An aspartate in a short loop between two strands marks one edge of this site on an ABM domain-containing protein. From there the surface runs across the strands to a second loop and a helix with several acidic side chains. The binder is a nanobody (VHH) that reaches the site with all three CDRs. Every structure and binding effect described here is computed, and none has been measured in a laboratory.

Target: MYLVVFRNRKRADIDSAAYAADADRMDELARAQPGFLSFKSYVADDGEVIALSEWADEAAALAWRRVAEHAEVQAKGRRDYYESYTLFAGTPGRVHRFPSEPTDGAEPADRAEPC

Starting nanobody: EVQLVESGGGLVQAGDSLRLSCTASGRTSLILVTAWFRQAPGKEREFVSVILKGGSRTDYADSVRGRFSISADSAKNTVYLQMNSLKPEDTAVYYCAVAVFVLLPLLAQEKQYSHWGQGTQVTVSS

Predicted structure:
């Protein structure tokens, strides 16, 4: 699993229809990428957004980044839409889900640290 | 590719209550904010109420504050407007609108929103 977190704030004067069309296109393209797992956005009281995407591995996330670069989404976002952003990307050291899904019974004990 | 359907409008008497519903379909995961606007005959469309995704922030136009309440059921992709103590001045077509971004100073402005429903008529008689 490879996790990408996009924390951002929008510019004051963005074109709502243009942003919505671009967001819709990028969502469609991302969901079609090999290794796409999930995407969800959250908004704070002060308007800051966290967009969280999950990918099968780093190679899938990088392939997606190249698709976005060829569509010039990142340059357009800096120019037209975002006032500021921070992108966090990496492989999680641990993933735990509740409720748990049935698994093959693999244990973390062989890799356990005091956590 | 978001679609919005309003429902719950009708004819009522002054002092009555109605609950409007706005149900979203299509690419709903992108929605970050939902608002209600209304348009009375011969007037410009005006802001009524807004709710941010997750429900922690709401706001209201002064003319409806204390009488109307906005809420959401995220499992149903539905936003509600509970309208209590209705007045003849509340007579309008009510529209829901959504956006995939949030600019707090613009929440009461139509330009914030990219997708609109077709509207539902609310008529309040004396």
């Amino acid at each position: 699993m490879y996790l990408v977190v996009f924390r951002n704030r929008k510019r004051a004067d963005i074109d709502s229809a243009a942003y919505a069309a671009d967001a819709d296109r990028m969502d469609e393209l991302a969901r079609a990428q090999p290794g796409f797992l999930s995407f969800k956005s959250y908004v704070a009281d002060d308007g800051e957004v966290i967009a969280l995407s999950e990918w099968a591995d780093e190679a899938a996330a990088l392939a997606w980044r190249r698709v976005a670069e060829h569509a010039e989404v990142q340059a357009k976002g800096r120019r037209d839409y975002y006032e500021s952003y921070t992108l966090f990307a990496g492989t999680p050291g641990r993933v735990h889900r509740f409720p748990s899904e049935p698994t093959d019974g693999a244990e973390p004990a062989d890799r356990a640290e005091p956590c | 590719e978001v679609q919005l359907v309003e429902s719950g409008g009708g004819l009522v008497q002054a002092g009555d209550s109605l609950r409007l519903s706005c149900t979203a379909s299509g690419r709903t995961s992108l929605i970050l904010v939902t608002a209600w606007f209304r348009q009375a005959p011969g007037k410009e469309r005006e802001f009524v109420s807004v709710i941010l995704k997750g429900g922690s922030r709401t706001d209201y136009a002064d003319s409806v504050r204390g009488r109307f309440s906005i809420s959401a059921d995220s499992a149903k992709n539905t936003v509600y407007l509970q309208m209590n103590s209705l007045k003849p001045e509340d007579t309008a077509v009510y529209y829901c609108a959504v956006a995939v971004f949030v600019l707090l100073p613009l929440l009461a402005q139509e330009k914030q929103y990219s997708h609109w429903g077709q509207g539902t008529q609310v008529t309040v008689s004396s």

Numbering is sequential along each chain and follows no antibody scheme. Each step changes the reference, the best design so far, and is compared with it.

Step 1 combines R27T and L104H. In CDR1, Arg27 forms salt bridges with the target's Asp24 and Asp27 and lies against Glu28, close to the like charge of Arg31. In CDR3, Leu104 rests on target Asp46 and Gly47. The predicted effect is strongly negative, and no reliable complex emerges. Losing a positive charge beside the acidic helix is a plausible cause, though the histidine may contribute.

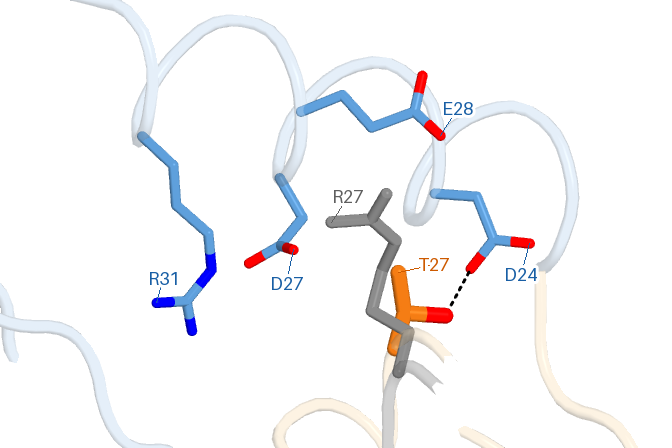
R27T beside target Asp24, Asp27, Glu28 and Arg31, with the old side chain gray, the new one orange and target residues blue. Here and below, any dashes link polar atoms that lie close in one sampled model; the text goes by what most predictions agree on, which may be fewer bonds.

Step 2 makes L30R and Y113R. Leu30 in CDR1 sits on Ala23 and Asp27 of the target helix, while Tyr113 in CDR3 only grazes Ser16. The pair scores far below the reference, with no dependable placement. Even near aspartates, arginine may be a poor substitute for a leucine fitted against the helix.

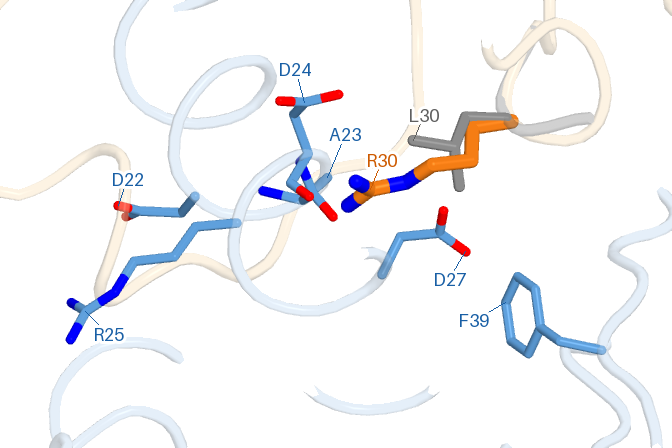
L30R, laid onto the earlier design's pose, near target Ala23, Asp24 and Asp27.

Step 3 changes neighbors in CDR3, F101T and V102N. Phe101 nestles among the target's Lys10, Ile14, Ser16 and Tyr19, and Val102 covers Val43 and Gly47. Together the changes are expected to hurt badly, and the binding mode becomes uncertain. Both put polar groups in place of nonpolar ones, probably stripping the center of the interface of its packing.

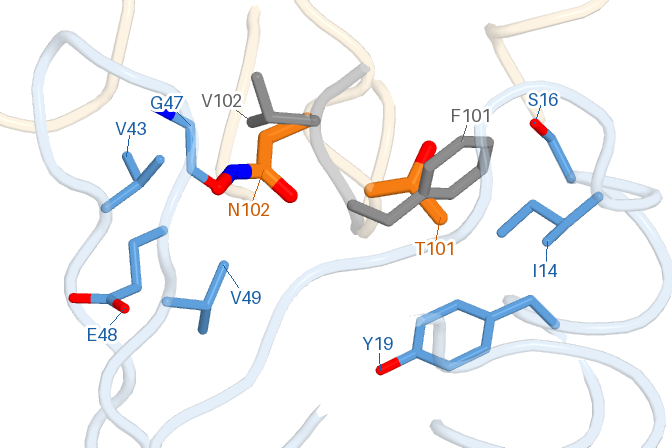
F101T and V102N with target Ile14, Ser16, Tyr19, Val43 and Gly47.

Step 4 is L52R, at a CDR2 leucine that leans on the target's strand residue Val43. This change alone is predicted to be very harmful, leaving no trustworthy pose. A valine surface suits a leucine and offers nothing to compensate a charged group, which may explain the loss.

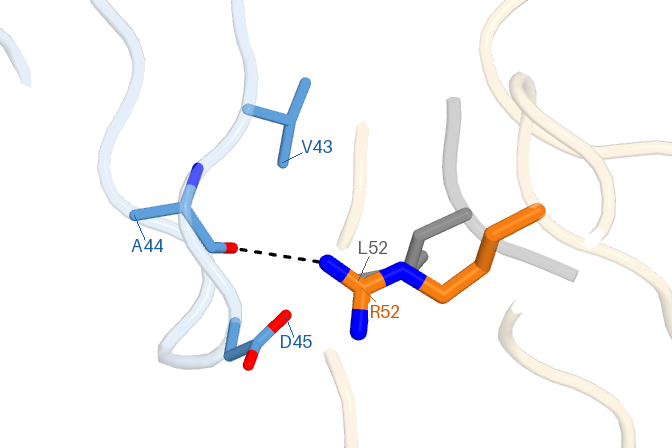
L52R near target Val43, Ala44 and Asp45.

Step 5 pairs R57Y with S114D. Arg57 in CDR2 lies along the target's loop aspartate, Asp45, and hydrogen-bonds to its backbone. Ser114 in CDR3 brushes target Ser16, Ala17 and Ala20. By the score the variant is far inferior, and its position on the target is unresolved. Both changes make the binder more negative against a largely acidic site, but their shares cannot be separated here.

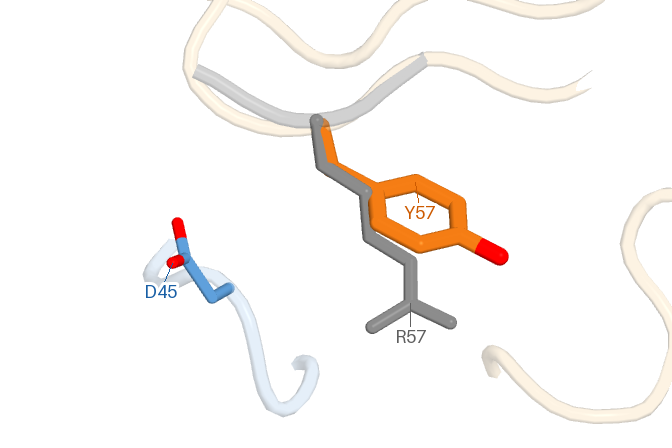
R57Y, laid onto the earlier design's pose, beside target Asp45.

Step 6 introduces S56P in CDR2, where the serine hydrogen-bonds to target Asp45. The change is expected to hurt severely, and no convincing complex forms. Proline removes the hydroxyl, but it also restricts the backbone and lacks an amide hydrogen, so a distorted loop could be responsible.

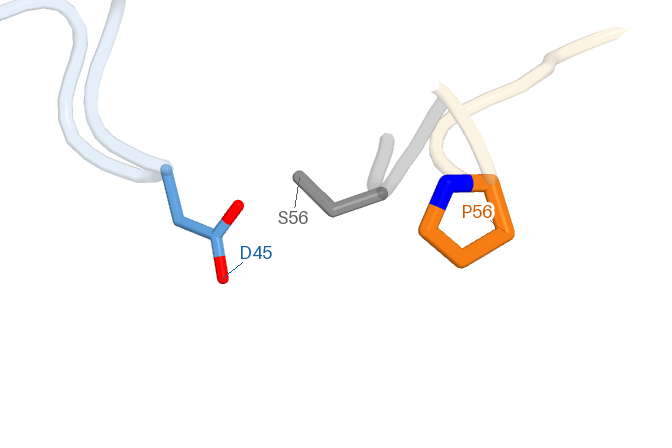
S56P beside target Asp45.

Step 7 tries L52V and S114W, shortening the leucine on target Val43 and enlarging the serine that skims Ser16, Ala17 and Ala20. The result scores far below the reference and cannot be placed with confidence. Valine may fall short of the strand, or tryptophan may crowd the helix.

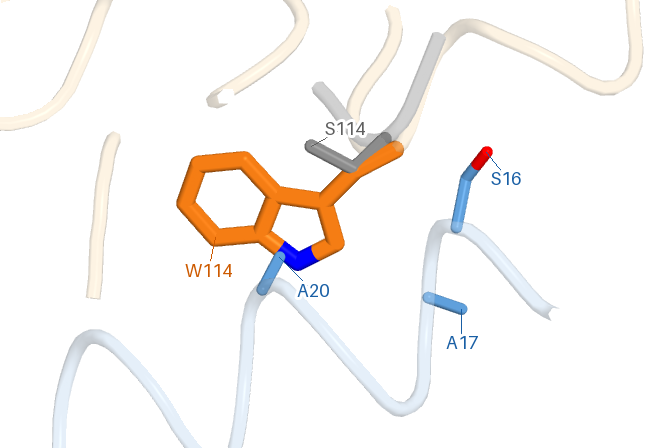
S114W near target Ser16, Ala17 and Ala20.

Step 8 brings in S29Y and L103W. Ser29 in CDR1 hydrogen-bonds to target Arg31, and Leu103 in CDR3 lies across Lys10, Arg11 and Ala12. The pair is predicted to be harmless, with no real gain, so the reference stays. Tyr29 stacks against and hydrogen-bonds to both Asp27 and Arg31 of the target, while Trp103 keeps only Ala12. A gain at one end may offset a loss at the other.

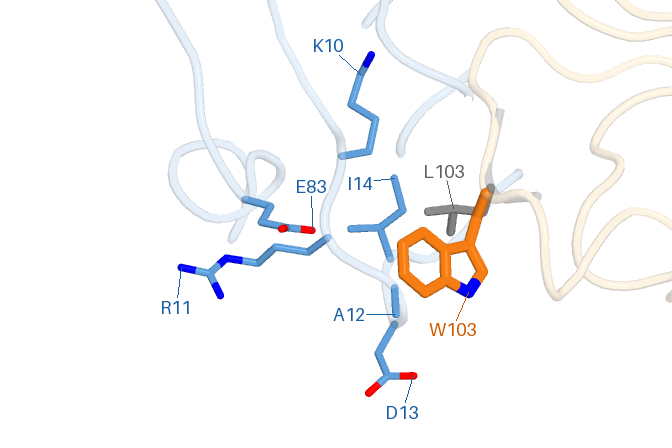
L103W near target Lys10, Arg11 and Ala12.

Step 9 joins S56G to Y113K, replacing the serine bonded to target Asp45 and the tyrosine at the fringe of Ser16. The predicted effect is heavily negative, with no settled binding mode. Glycine may loosen CDR2, or the tyrosine may support the nanobody's own structure in a way its target contacts do not reveal.

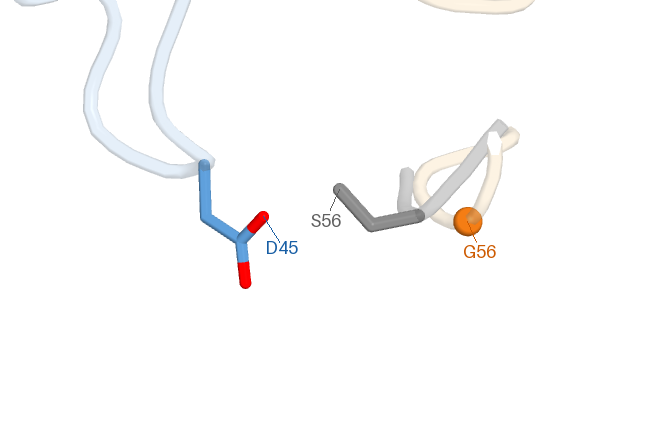
S56G, laid onto the earlier design's pose, beside target Asp45.

Step 10 makes L30N and K111H. Leu30 covers target Ala23 and Asp27, whereas Lys111 in CDR3 hardly reaches Ser16. This design is greatly inferior by the score and yields no credible pose. Both polar replacements of Leu30 have now fared poorly, suggesting a need for nonpolar packing, although each came with another change.

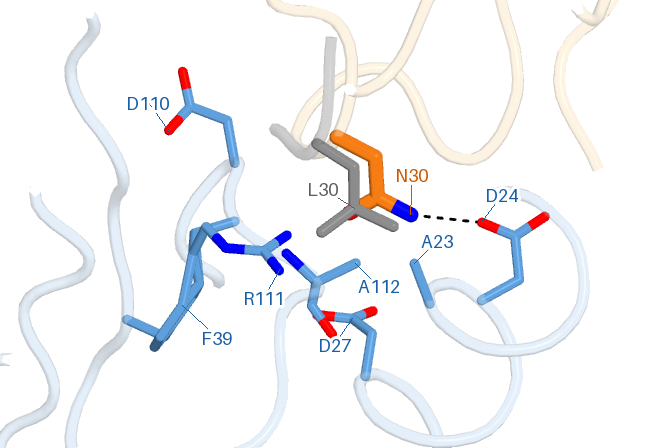
L30N near target Ala23, Asp24, Asp27 and Phe39.

Step 11 applies L106P and Q112E, both in CDR3. Leu106 lightly touches target Ala12, and Gln112 hydrogen-bonds through its own backbone to Ser16. The combination is predicted to be very harmful, and the docking is unreliable. Glutamate could keep a backbone bond, so the likelier causes are its charge or a loop reshaped by proline.

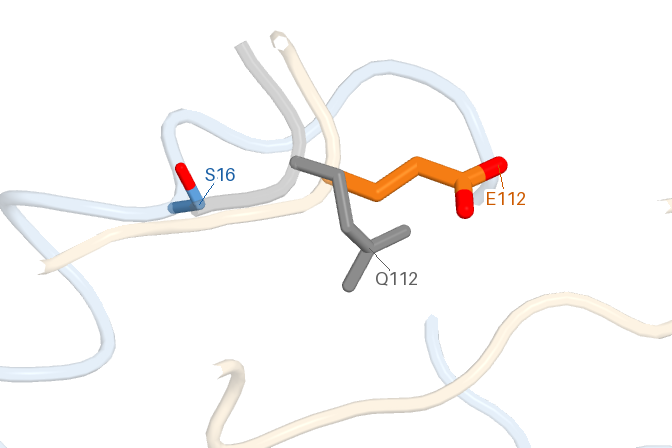
Q112E beside target Ser16.

Step 12 revisits R57Y, this time with L104R. Arg57 bonds to the backbone of target Asp45, and Leu104 sits on Asp46 and Gly47. The variant scores level with the reference and is not kept. Tyr57 still rests on Asp45, while Arg104 takes up a hydrogen bond to that residue's backbone and lies against both aspartates. The binder's Leu52 also reaches Asp45. One arginine may be standing in for the other, and Tyr57 is evidently tolerated in this setting.

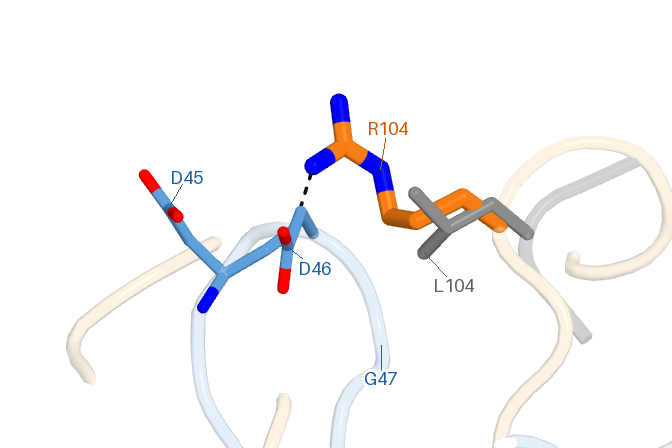
L104R beside target Asp45, Asp46 and Gly47.

Step 13 alters CDR2 with K53N and S56V. Lys53 hydrogen-bonds to the backbone of target Ser41, and Ser56 to Asp45. These changes are expected to hurt a great deal, and no firm pose is found. Asparagine may be too short to reach the strand, and branched valine may fit the turn badly.

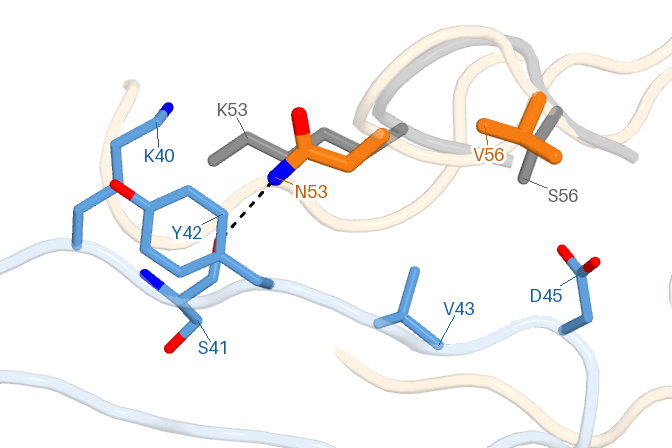
K53N and S56V near target Ser41, Val43 and Asp45.

Step 14 combines L103I and L104N, at the leucines covering target Lys10, Arg11 and Ala12 on one side and Asp46 and Gly47 on the other. The pair scores plainly below the reference. Ile103 retains only Ala12. Asn104 touches Asp46 and bonds to its backbone but leaves Gly47, while the binder's Leu52 picks up Asp45. The new contacts apparently do not repay the lost packing.

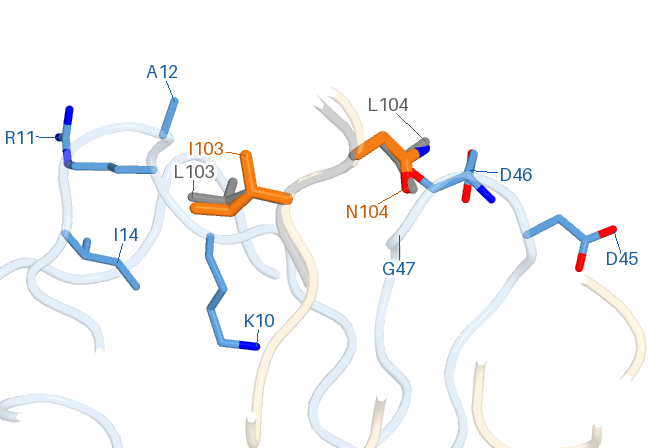
L103I and L104N with target Lys10, Arg11, Ala12, Asp46 and Gly47.

Step 15 makes L103V and A108S in CDR3. Leu103 spans target Lys10, Arg11 and Ala12, and Ala108 has no lasting contact with the target. The predicted effect is strongly positive, and this design becomes the reference. Val103 holds Lys10 and Ala12, and Ser108 stays clear of the target. The smaller valine may seat the loop better, or serine may stabilize it, but the contacts do not explain so large a gain.

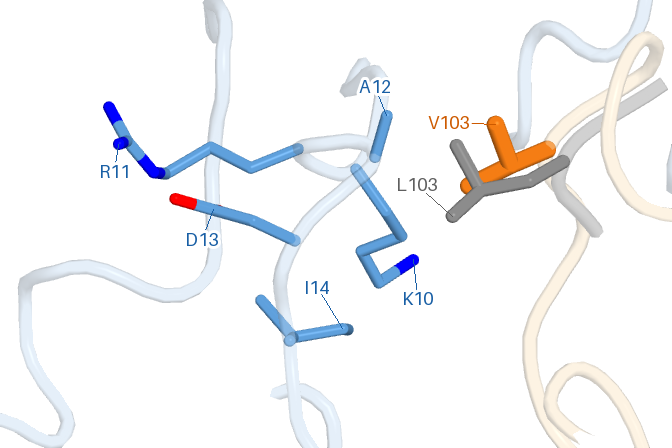
L103V near target Lys10, Arg11 and Ala12.

Step 16 adds S29N and S56A. In the new reference, Ser29 only just meets target Arg31, while Ser56 lies on Asp45 and bonds to the backbone of Val43. The pair is predicted to be helpful and is carried forward. Asn29 hydrogen-bonds to target Asp27, and Ala56 fits against Ala44 and Asp45. The binder's Leu30 gains Asp24, and its Val102 gains Gly47. The longer amide probably secures CDR1 to the helix, while alanine remains small enough for the CDR2 turn.

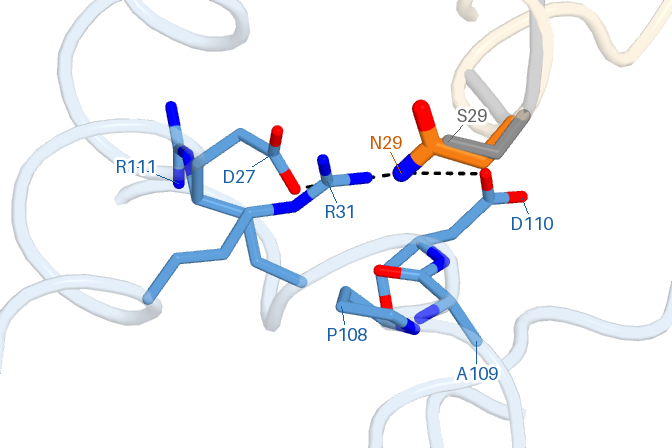
S29N near target Asp27 and Arg31.

Step 17 is Q112L, at the glutamine whose backbone bonds to target Ser16. The variant is superior by the score and becomes the reference. Leu112 keeps that bond, and the binder's Leu32 now reaches target Val43. With no new contact from the changed side chain, the benefit may be indirect, perhaps through the shape of CDR3.

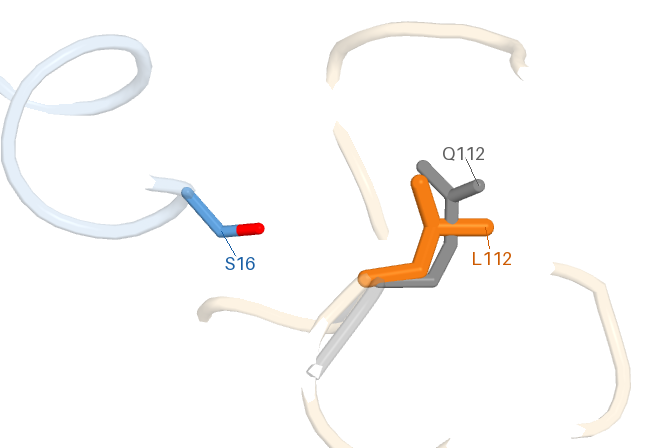
Q112L beside target Ser16.

Step 18 tests A56S, returning serine to the position where alanine rests on target Asp45. The predicted effect is neutral, and alanine stays. Ser56 keeps that contact and regains the bond to the Val43 backbone. The hydroxyl therefore seems dispensable, which points to Asn29 as the likelier source of the gain in step 16.

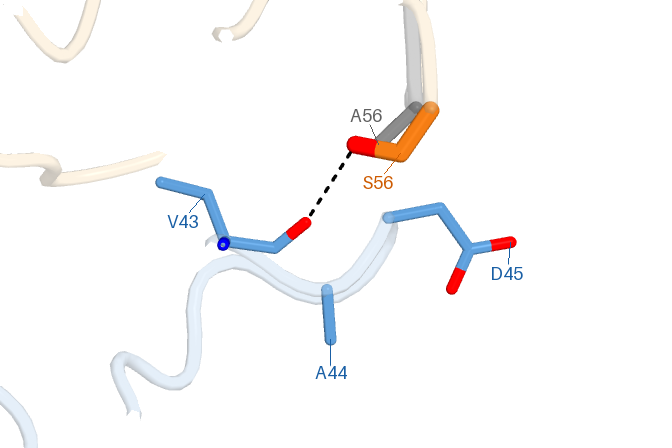
A56S near target Val43, Ala44 and Asp45.

The best design is the one from step 17, carrying S29N, S56A, L103V, A108S and Q112L. It scores far above the starting nanobody, and its interface is predicted with confidence.

Final nanobody: EVQLVESGGGLVQAGDSLRLSCTASGRTNLILVTAWFRQAPGKEREFVSVILKGGARTDYADSVRGRFSISADSAKNTVYLQMNSLKPEDTAVYYCAVAVFVVLPLLSQEKLYSHWGQGTQVTVSS

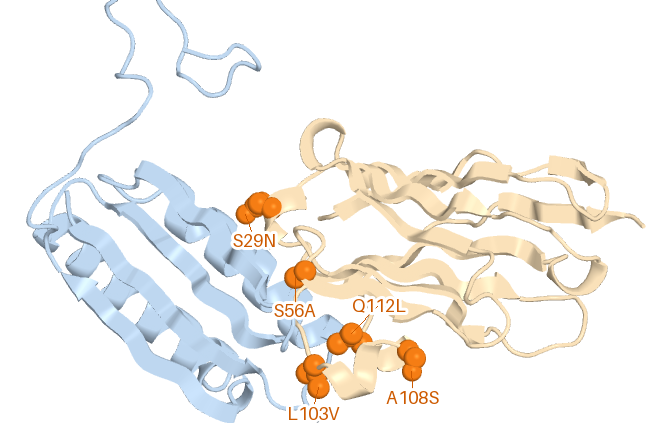
The whole final complex, with the target pale blue, the binder pale orange and side chains that differ from the start as orange spheres.

The predictions favor a nonpolar center with polar contacts around it. On the binder, Val100 and Phe101 cover the target's Tyr19 region, while Leu32, Leu52 and Val102 gather on Val43. Compact Val103 suits target Lys10 and Ala12, and Leu104 covers Asp46 and Gly47. Along the acidic helix, the favored CDR1 has a positive charge at 27, a hydrogen-bond donor at 29 and leucine at 30. In CDR2, Lys53 reaches the target's Ser41 backbone, alanine or serine fits at 56, and an arginine, at 57 or perhaps 104, bonds to the Asp45 backbone. Leucine is preferred to glutamine at binder position 112, whose backbone holds target Ser16.

The clearest things to avoid, each predicted to be harmful alone, are arginine at 52 and proline at 56. Paired changes also argue, less firmly, against polar residues at 30, 101 and 102, against losing Arg27 or Lys53, and against added negative charge. Positions 113 and 114 deserve caution too, since they scarcely touch the target, yet every variant that altered them scores far below its reference.